The target is a helix-turn-helix protein from the Rhizobium/Agrobacterium group, or possibly one domain of it. The binder was a nanobody of 124 residues.

Target sequence: MITAAQIRGARAMIGLSLEELSTASNLPVSAVAAVETEDAAPASNIVHALKAALEAHGIVFLASGNLDAGGPGIRLKLRDDEDDGIRPENLNSTNDD

Starting nanobody: QVQLQESGGGLVQAGGSLRLSCAASGRTSSLMIMGWFRQAPGKEREFVATVFLISGFLVYADFVKGRFTLSRDNAKNMVYLQMNSLKPEDTAVYYCGARRFALFVRNPEEYDYWGQGTQVTVSS

In silico complex, binder last:
């Protein structure tokens, strides 16, 4: 389950205002703000809507306990990285698209 | 490899309108965002508007105040900036920018690709 800190960090990384995330997630601004400030335990449907909106706008949420080299976090989606498993350019001089 | 080509700039009287176009070519399927920035003489490059290419979600700078509308034509890989109610302070070179990541979408230093710019001059 993703955390308030992950949501806050994801929004900040993209650079969306609370109002913009409210619009993108179809939630009231007060609901978005409440999740990010941890003022109350939010309903799971609100958290899921925020997660979905942030994922639609280029965020990948990372959970701990996997075989990767880190704990929970956020990563930016790279559309070409999800295709065929091989990066288009793995050489330093040509890794620009 | 993405190339961006702006067009539609020119001279217009205050209160007038212009429509800027940006054509993207190359590996455009890798792009997450495309947008517009502007640079007036003696100022730093300033965010105007951007669109998330998958969702169509739009982000505008506060100074736009509904005067500018960003739109896109997915079939032609085109992004448009309709500028209405133009003021002399809108005079600038307008740049189309694009990025593979949705990171700090208002920050010009984070964009990967730029066009050459198109001059917009608004006379009083």
């Amino acid at each position: 389950m993703i955390t308030a800190a992950q949501i806050r960090g994801a929004r900040a990384m993209i650079g969306l205002s609370l109002e913009e995330l409210s619009t993108a997630s179809n939630l009231p601004v007060s609901a978005v703000a409440a999740v990010e400030t941890e003022d109350a335990a939010p309903a799971s449907n609100i958290v899921h809507a925020l997660k979905a909106a942030l994922e639609a706008h280029g965020i990948v949420f990372l959970a701990s306990g996997n075989l990767d080299a880190g704990g929970p976090g956020i990563r930016l989606k790279l559309r070409d990285d999800e295709d065929d498993g091989i990066r288009p350019e793995n050489l330093n001089s040509t890794n620009d698209d | 490899q993405v190339q961006l080509q702006e067009s539609g700039g020119g001279l217009v009287q205050a209160g007038g309108s212009l429509r800027l176009s940006c054509a993207a070519s190359g590996r455009t399927s890798s792009l997450m965002i495309m947008g517009w920035f502007r640079q007036a003489p003696g100022k730093e490059r300033e965010f105007v508007a951007t669109v998330f290419l998958i969702s169509g979600f739009l982000v505008y700078a506060d100074f736009v105040k509904g005067r500018f509308t960003l739109s896109r034509d997915n079939a032609k890989n085109m992004v448009y900036l309709q500028m209405n109610s133009l003021k002399p302070e809108d005079t600038a070179v307008y740049y189309c920018g694009a990025r593979r990541f949705a990171l700090f979408v208002r920050n010009p230093e984070e964009y990967d690709y730029w066009g050459q710019g198109t001059q917009v001059t608004v006379s009083s």

The site on the target takes in the helical residues M13 and I14, a loop at G15 and L16, and the helical residues E20, T23, A24, A56 and H57. Beside them, L76 sits in a strand that leads into a charged loop running from K77 to D81. Residues are numbered sequentially along each chain, so nanobody positions do not follow an antibody numbering scheme.

In the starting model, the nanobody's CDR1 lay along target R79, CDR2 covered the area around target H57, and CDR3 reached from target L76 to M13, I14 and E20. All structures and outcomes described here were computed, with each design judged at its predicted interface, and none was measured. Every variant was built on the best design so far and compared with it.

The first variant was F52A, in CDR2, and the modelled interface deteriorated sharply. The phenylalanine had rested against target I14, L16 and H57, and with alanine there was no longer a reliable prediction of how the proteins fit together. Alanine keeps only a methyl group, so it probably left a hole where the ring had covered a largely nonpolar patch.

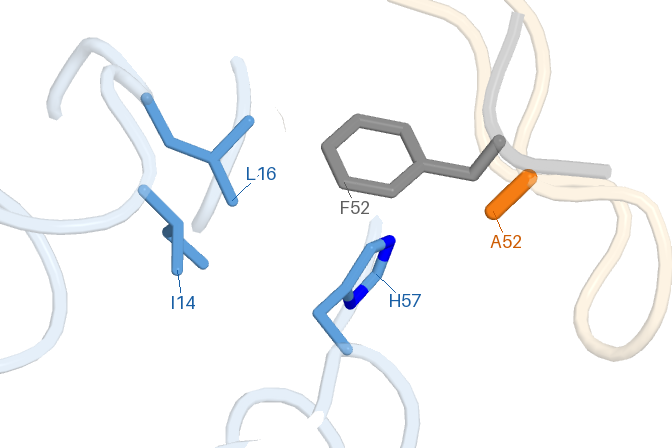
F52A beside target I14, L16 and H57, with the old side chain in gray, the new one in orange and the target's residues in blue. Throughout, dashed lines are the polar contacts of just the one model drawn; the text goes by what most predictions agree on, which may be fewer bonds.

With Y113H, in CDR3, the modelled interface was essentially unchanged. Neither tyrosine nor histidine made lasting contact with the target, which likely explains why swapping the rings mattered so little. The starting design stayed in place.

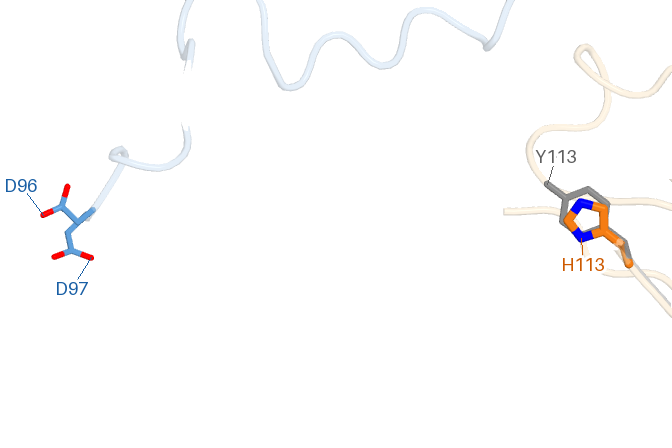
Y113H, shown with target D96 and D97.

Next came S30P and L31Y in CDR1, with R100K and F101L in CDR3. The modelled interface deteriorated badly, and the nanobody's placement became uncertain. Binder L31 had hydrogen-bonded through its backbone to target R79, and F101 had lain against target L76, K77 and L78, while S30 and R100 only grazed that loop. Proline may have distorted CDR1, but the blame cannot be assigned to any one substitution.

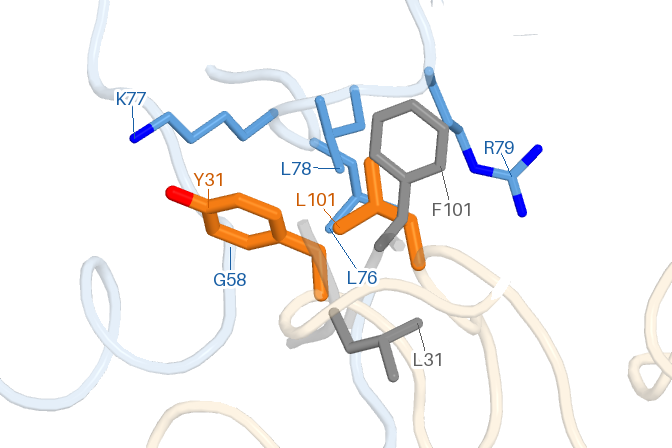
F101L and L31Y near target G58 and L76 through R79.

L31R, made alone, caused a large deterioration in the modelled interface. Leucine's hydrogen bond to target R79 came from the backbone, which arginine also has, yet the variant found no dependable position on the target. A positive charge close to target K77 and R79 may have been unwelcome, or the leucine may have helped hold CDR1 in shape.

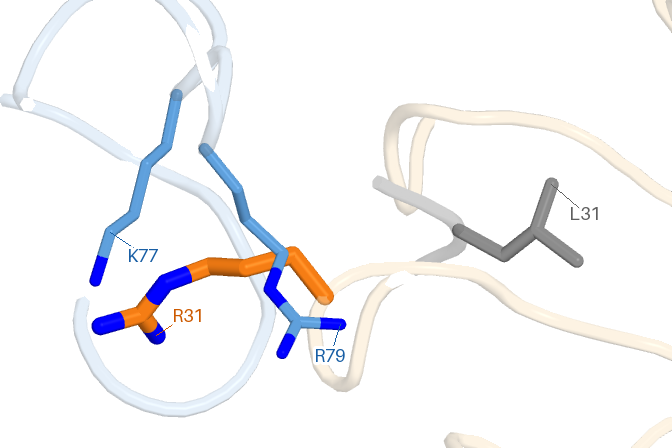
L31R laid onto the earlier design's pose, with target K77 and R79.

One residue along, M32Q made the modelled interface deteriorate. Glutamine still leaned on target R79, as methionine had, and even added a hydrogen bond to the backbone of target K77. A polar group must shed water to enter an interface, and the new bond may not have repaid that cost.

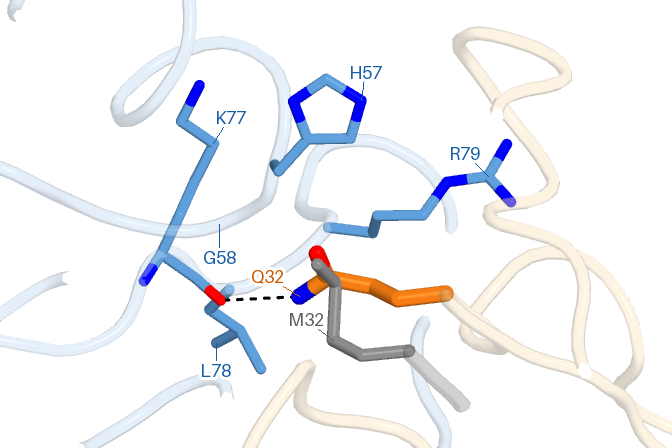
M32Q among target H57, G58, K77, L78 and R79.

Combining S29T and M32F in CDR1 with R100H and L103V in CDR3 brought a steep deterioration of the modelled interface. Binder S29 and M32 had both engaged target R79, L103 had nestled against target M13 and L76, and R100 had been peripheral. A rigid ring at 32 or a shorter side chain at 103 could have spoiled the fit, but no trustworthy arrangement emerged to show which.

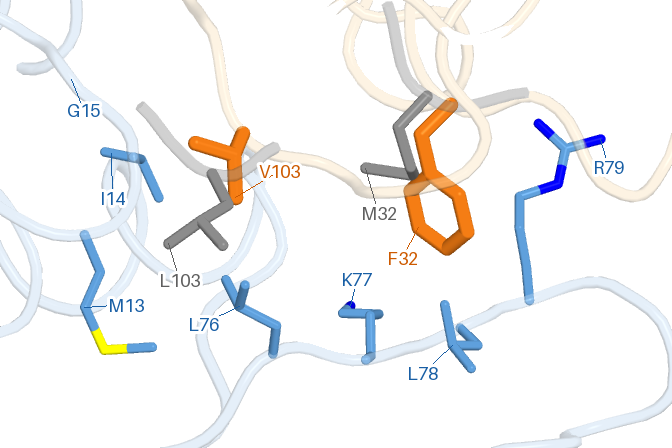
L103V and M32F, with target M13 through G15 and L76 through R79.

R27I, I54F, F57V and R106K were then introduced across the CDRs, and the modelled interface deteriorated greatly, leaving no convincing complex. Binder R27 had no stable contact, but I54 had rested on target R79, and F57 on target E20, T23, A24 and H57. Binder R106 had formed a salt bridge with target E20 and a hydrogen bond to the backbone of target G15. Lysine keeps the charge but lacks arginine's broad hydrogen-bonding head, one possible cause among several.

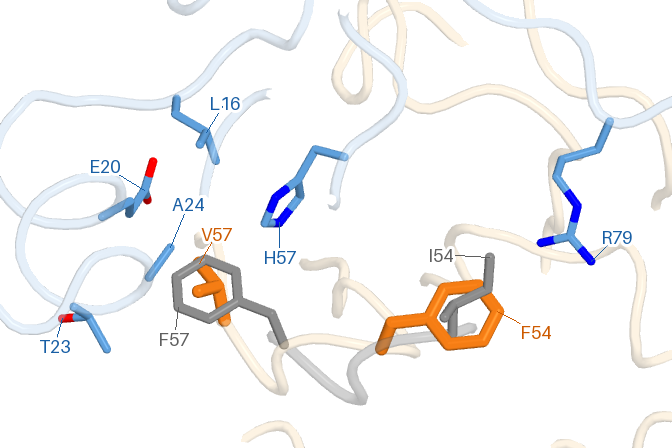
F57V and I54F near target L16, E20, T23, A24, H57 and R79.

The variant with M32S, F57L, R100H and A102L also showed a severe deterioration of the modelled interface, and its orientation could not be predicted with confidence. It shortened the side chain that had met target R79, removed the ring beside target H57 and altered the marginal R100. It also enlarged binder A102, which had lightly brushed target M13, I14, H57, G58 and L76. With so many neighbors there may have been little room for leucine, though that substitution was not tested alone.

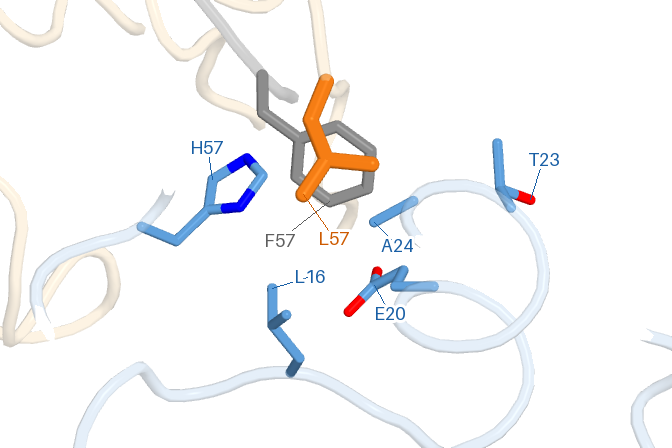
F57L with target L16, E20, T23, A24 and H57.

After S30R, F52Q, A102E and Y113R were made together, the modelled interface deteriorated heavily and no credible binding mode remained. Binder S30 had only skimmed target R79, and Y113 had no regular partner, so the other substitutions are the likelier suspects. Glutamine removed the ring over target I14, L16 and H57, as F52A had, and glutamate put a charge into the mostly nonpolar surroundings of binder A102.

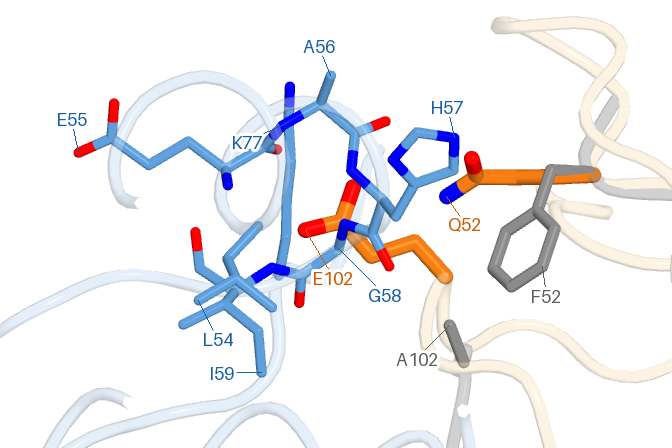
A102E and F52Q laid onto the earlier design's pose, with target L54 through I59 and K77.

R27K, in CDR1, left the modelled interface much as it was. Arginine had made no consistent contact, and lysine only brushed target D83. Exchanging positive side chains at the edge of the site seemed to matter little, and the substitution was not kept.

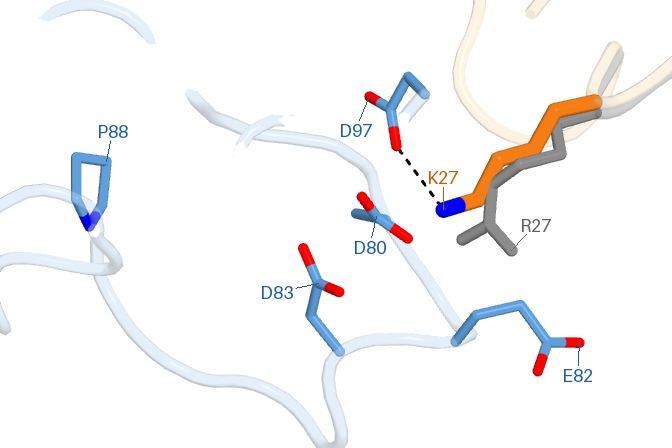
R27K with target D80, E82, D83, P88 and D97.

The modelled interface likewise held steady with R100I, in CDR3. Arginine had grazed target K77 and L78, and isoleucine grazed just K77. In this design, position 100 apparently contributed too little for the loss of its charge to register. The starting sequence remained the best design so far.

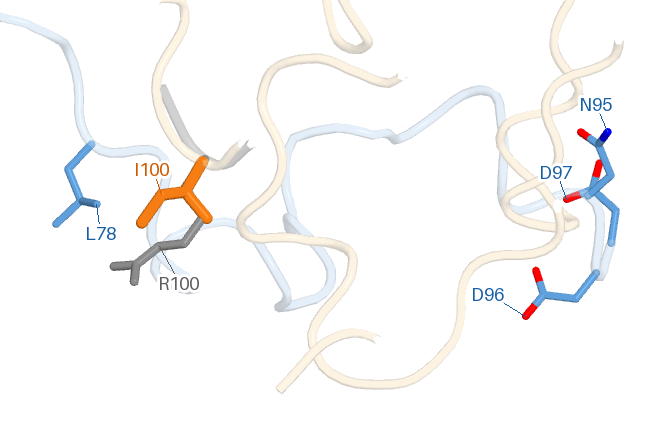
R100I with target L78, N95, D96 and D97.

V105I, also in CDR3, improved the modelled interface. Like valine, isoleucine lay against target I14 and made a backbone-to-backbone hydrogen bond with it, so the contacts do not explain the gain. Both side chains branch close to the backbone and suit an extended chain, and the extra carbon may have filled the space a little better. This variant became the best design so far.

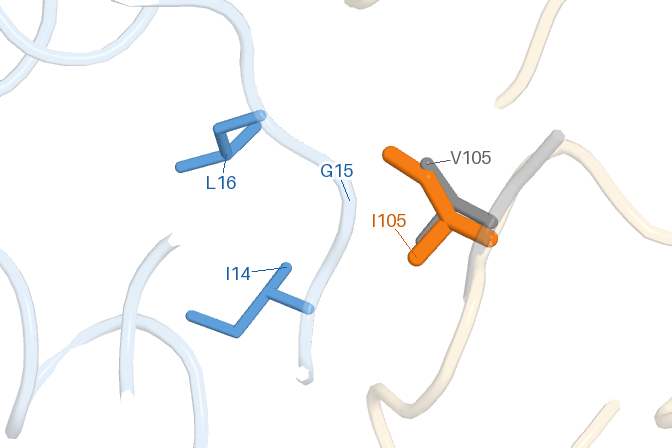
V105I next to target I14, G15 and L16.

On that background, S29P, S55D, R100N and I105P made the modelled interface deteriorate drastically, with no reliable placement of the nanobody. Binder S29 and I105 had made backbone hydrogen bonds to target R79 and I14, respectively. Proline has no backbone NH and restricts the chain's shape, so it could have disrupted either. The variant also replaced binder S55, a hydrogen-bond partner of target H57, and the loosely engaged R100, so the cause remains unresolved.

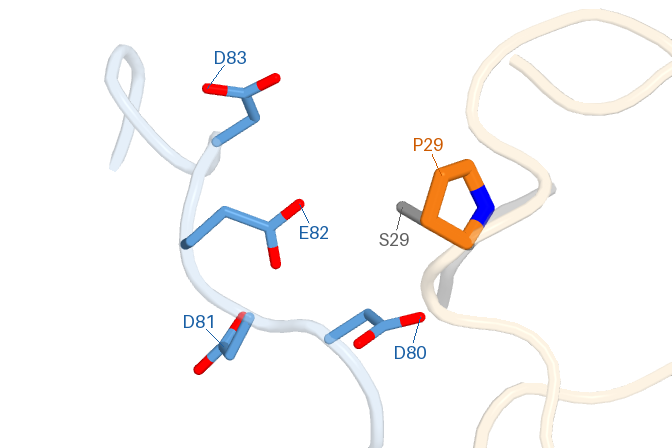
S29P near target D80, D81, E82 and D83.

S30L, F57W, L103A and F104Y together produced a large deterioration in the modelled interface. Binder L30 gained contact with target D81, while A103 and Y104 kept their predecessors' partners. Tryptophan at 57 reached target L16 but let go of T23. Elsewhere, binder F52 lost target L16, V59 lost target E20, and F101 lost target K77. That pattern suggests the larger ring displaced its neighbors, although this variant alone could not establish it.

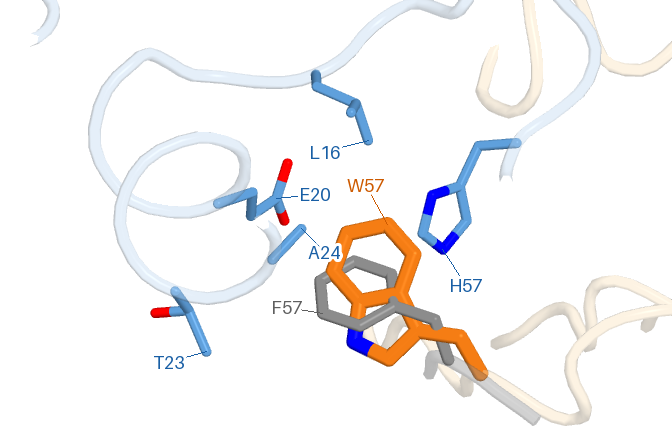
F57W among target L16, E20, T23, A24 and H57.

With F104N, in CDR3, the modelled interface improved. Phenylalanine had pressed against target M13, and asparagine gave up that contact while keeping the backbone hydrogen bonds to target M13 and I14. The position therefore seemed to work mainly through its backbone. Asparagine readily adopts turn conformations and may have suited the loop, though the contacts do not reveal the reason. F104N was carried forward with V105I.

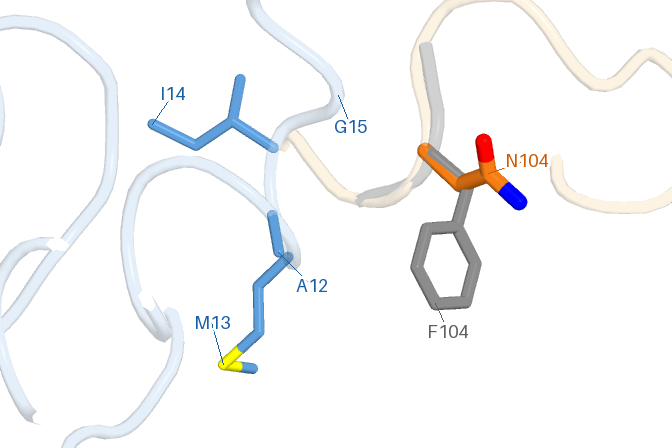
F104N alongside target A12, M13, I14 and G15.

The next variant added I33V in CDR1 and R99Q, F101L and E109R in CDR3, and the modelled interface improved. Positions 33, 99 and 109 had no persistent target contact before or after. Leucine at 101 stayed against target L76 and L78 but dropped K77, and binder I105 lost its side-chain contact with target I14. These changes offer no clear explanation, and no single substitution can take the credit. They do show that leucine could be accommodated at 101, despite the earlier setback involving F101L. All four substitutions joined the best design so far.

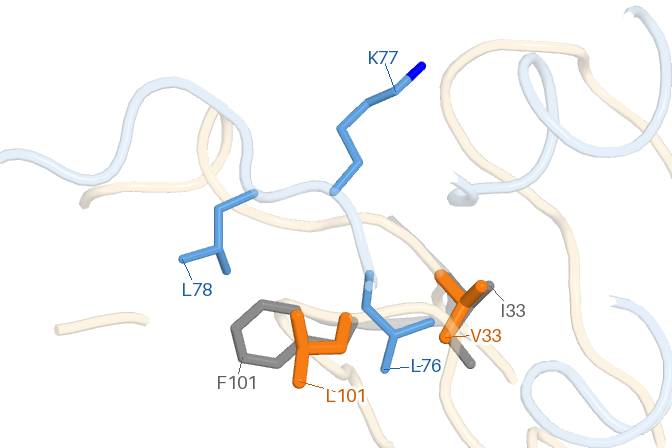
F101L and I33V, with target L76, K77 and L78.

F57W was then made by itself, and the modelled interface deteriorated sharply. Again the tryptophan traded target T23 for L16, and again binder F52 lost its contact with L16. Binder S55 also stopped nestling against target H57. The bulky ring probably intruded on space its CDR2 neighbors needed, and it may account for much of the loss in the earlier variant that contained it.

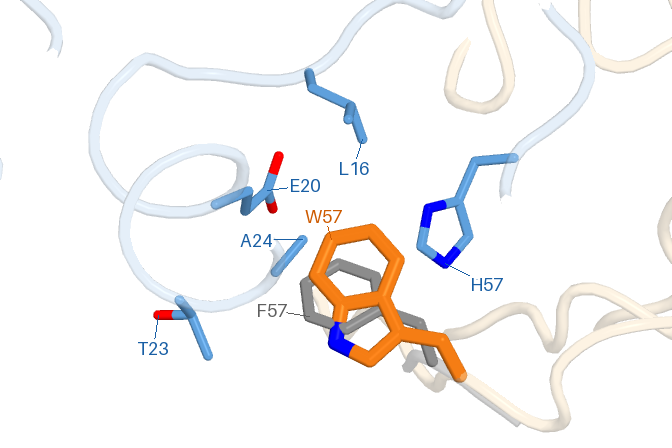
F57W in relation to target L16, E20, T23, A24 and H57.

With R27P and S30G in CDR1 and I54V and S55Q in CDR2, the modelled interface deteriorated. Proline lost arginine's faint contact with target D80 and D81, glycine still skimmed target R79 and D80, and valine stayed on target R79. Glutamine at 55 lay against target A56 and H57 but lacked serine's hydrogen bond to H57. That missing bond is a plausible cause, though the other substitutions could have contributed.

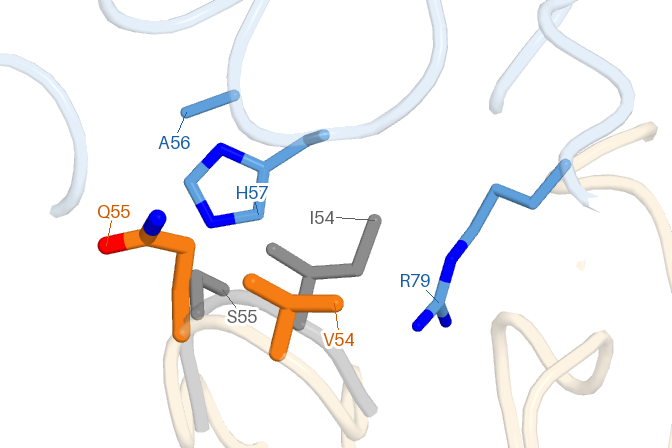
S55Q and I54V near target A56, H57 and R79.

F57L, on its own, left the modelled interface about the same. Leucine kept contact with target T23 and H57 while giving up E20 and A24. An aromatic ring was evidently not essential here, and a smaller nonpolar side chain was tolerated where a larger one was not. This also suggests that F57L was not the main problem in the earlier combination. Phenylalanine was retained.

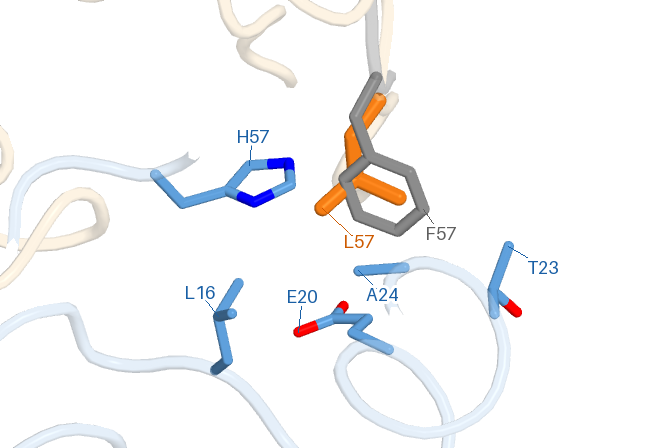
F57L beside target L16, E20, T23, A24 and H57.

The best design overall carried I33V, R99Q, F101L, F104N, V105I and E109R. Its modelled interface was confidently predicted and greatly improved over the start. It also showed a salt bridge between the unchanged binder R100 and target D81, which the starting model lacked.

Final nanobody: QVQLQESGGGLVQAGGSLRLSCAASGRTSSLMVMGWFRQAPGKEREFVATVFLISGFLVYADFVKGRFTLSRDNAKNMVYLQMNSLKPEDTAVYYCGAQRLALNIRNPREYDYWGQGTQVTVSS

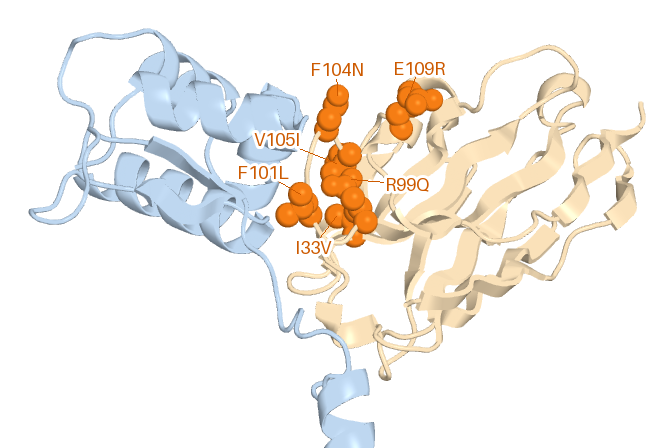
The whole final complex, with the target in pale blue, the nanobody in pale orange and the side chains that differ from the start as orange spheres.

For this target, the predictions favor a binder that covers the patch at I14, L16 and H57 with well-fitted nonpolar side chains. In CDR2, that meant phenylalanine at 52 and phenylalanine or leucine at 57, with serine at 55 hydrogen-bonding to target H57. In CDR3, they favor backbone pairing with target M13 and I14, supplied by asparagine at 104 and isoleucine at 105. Leucines at 101 and 103 covered target L76 and its nonpolar neighbors, and arginine at 106 met target E20 and G15. Target R79 was held by the backbone of binder S29 and L31 and the nonpolar side chains of M32 and I54.

The clearest things to avoid, according to the predictions, are alanine at binder position 52, tryptophan at 57, arginine at 31 and glutamine at 32. Larger residues at 102 and prolines at backbone-bonding positions are also suspect, though they were only tried in combinations. Throughout, an added contact was no guarantee of a better modelled interface, and the favored designs kept both the CDR2 fit and the CDR3 backbone pairing intact.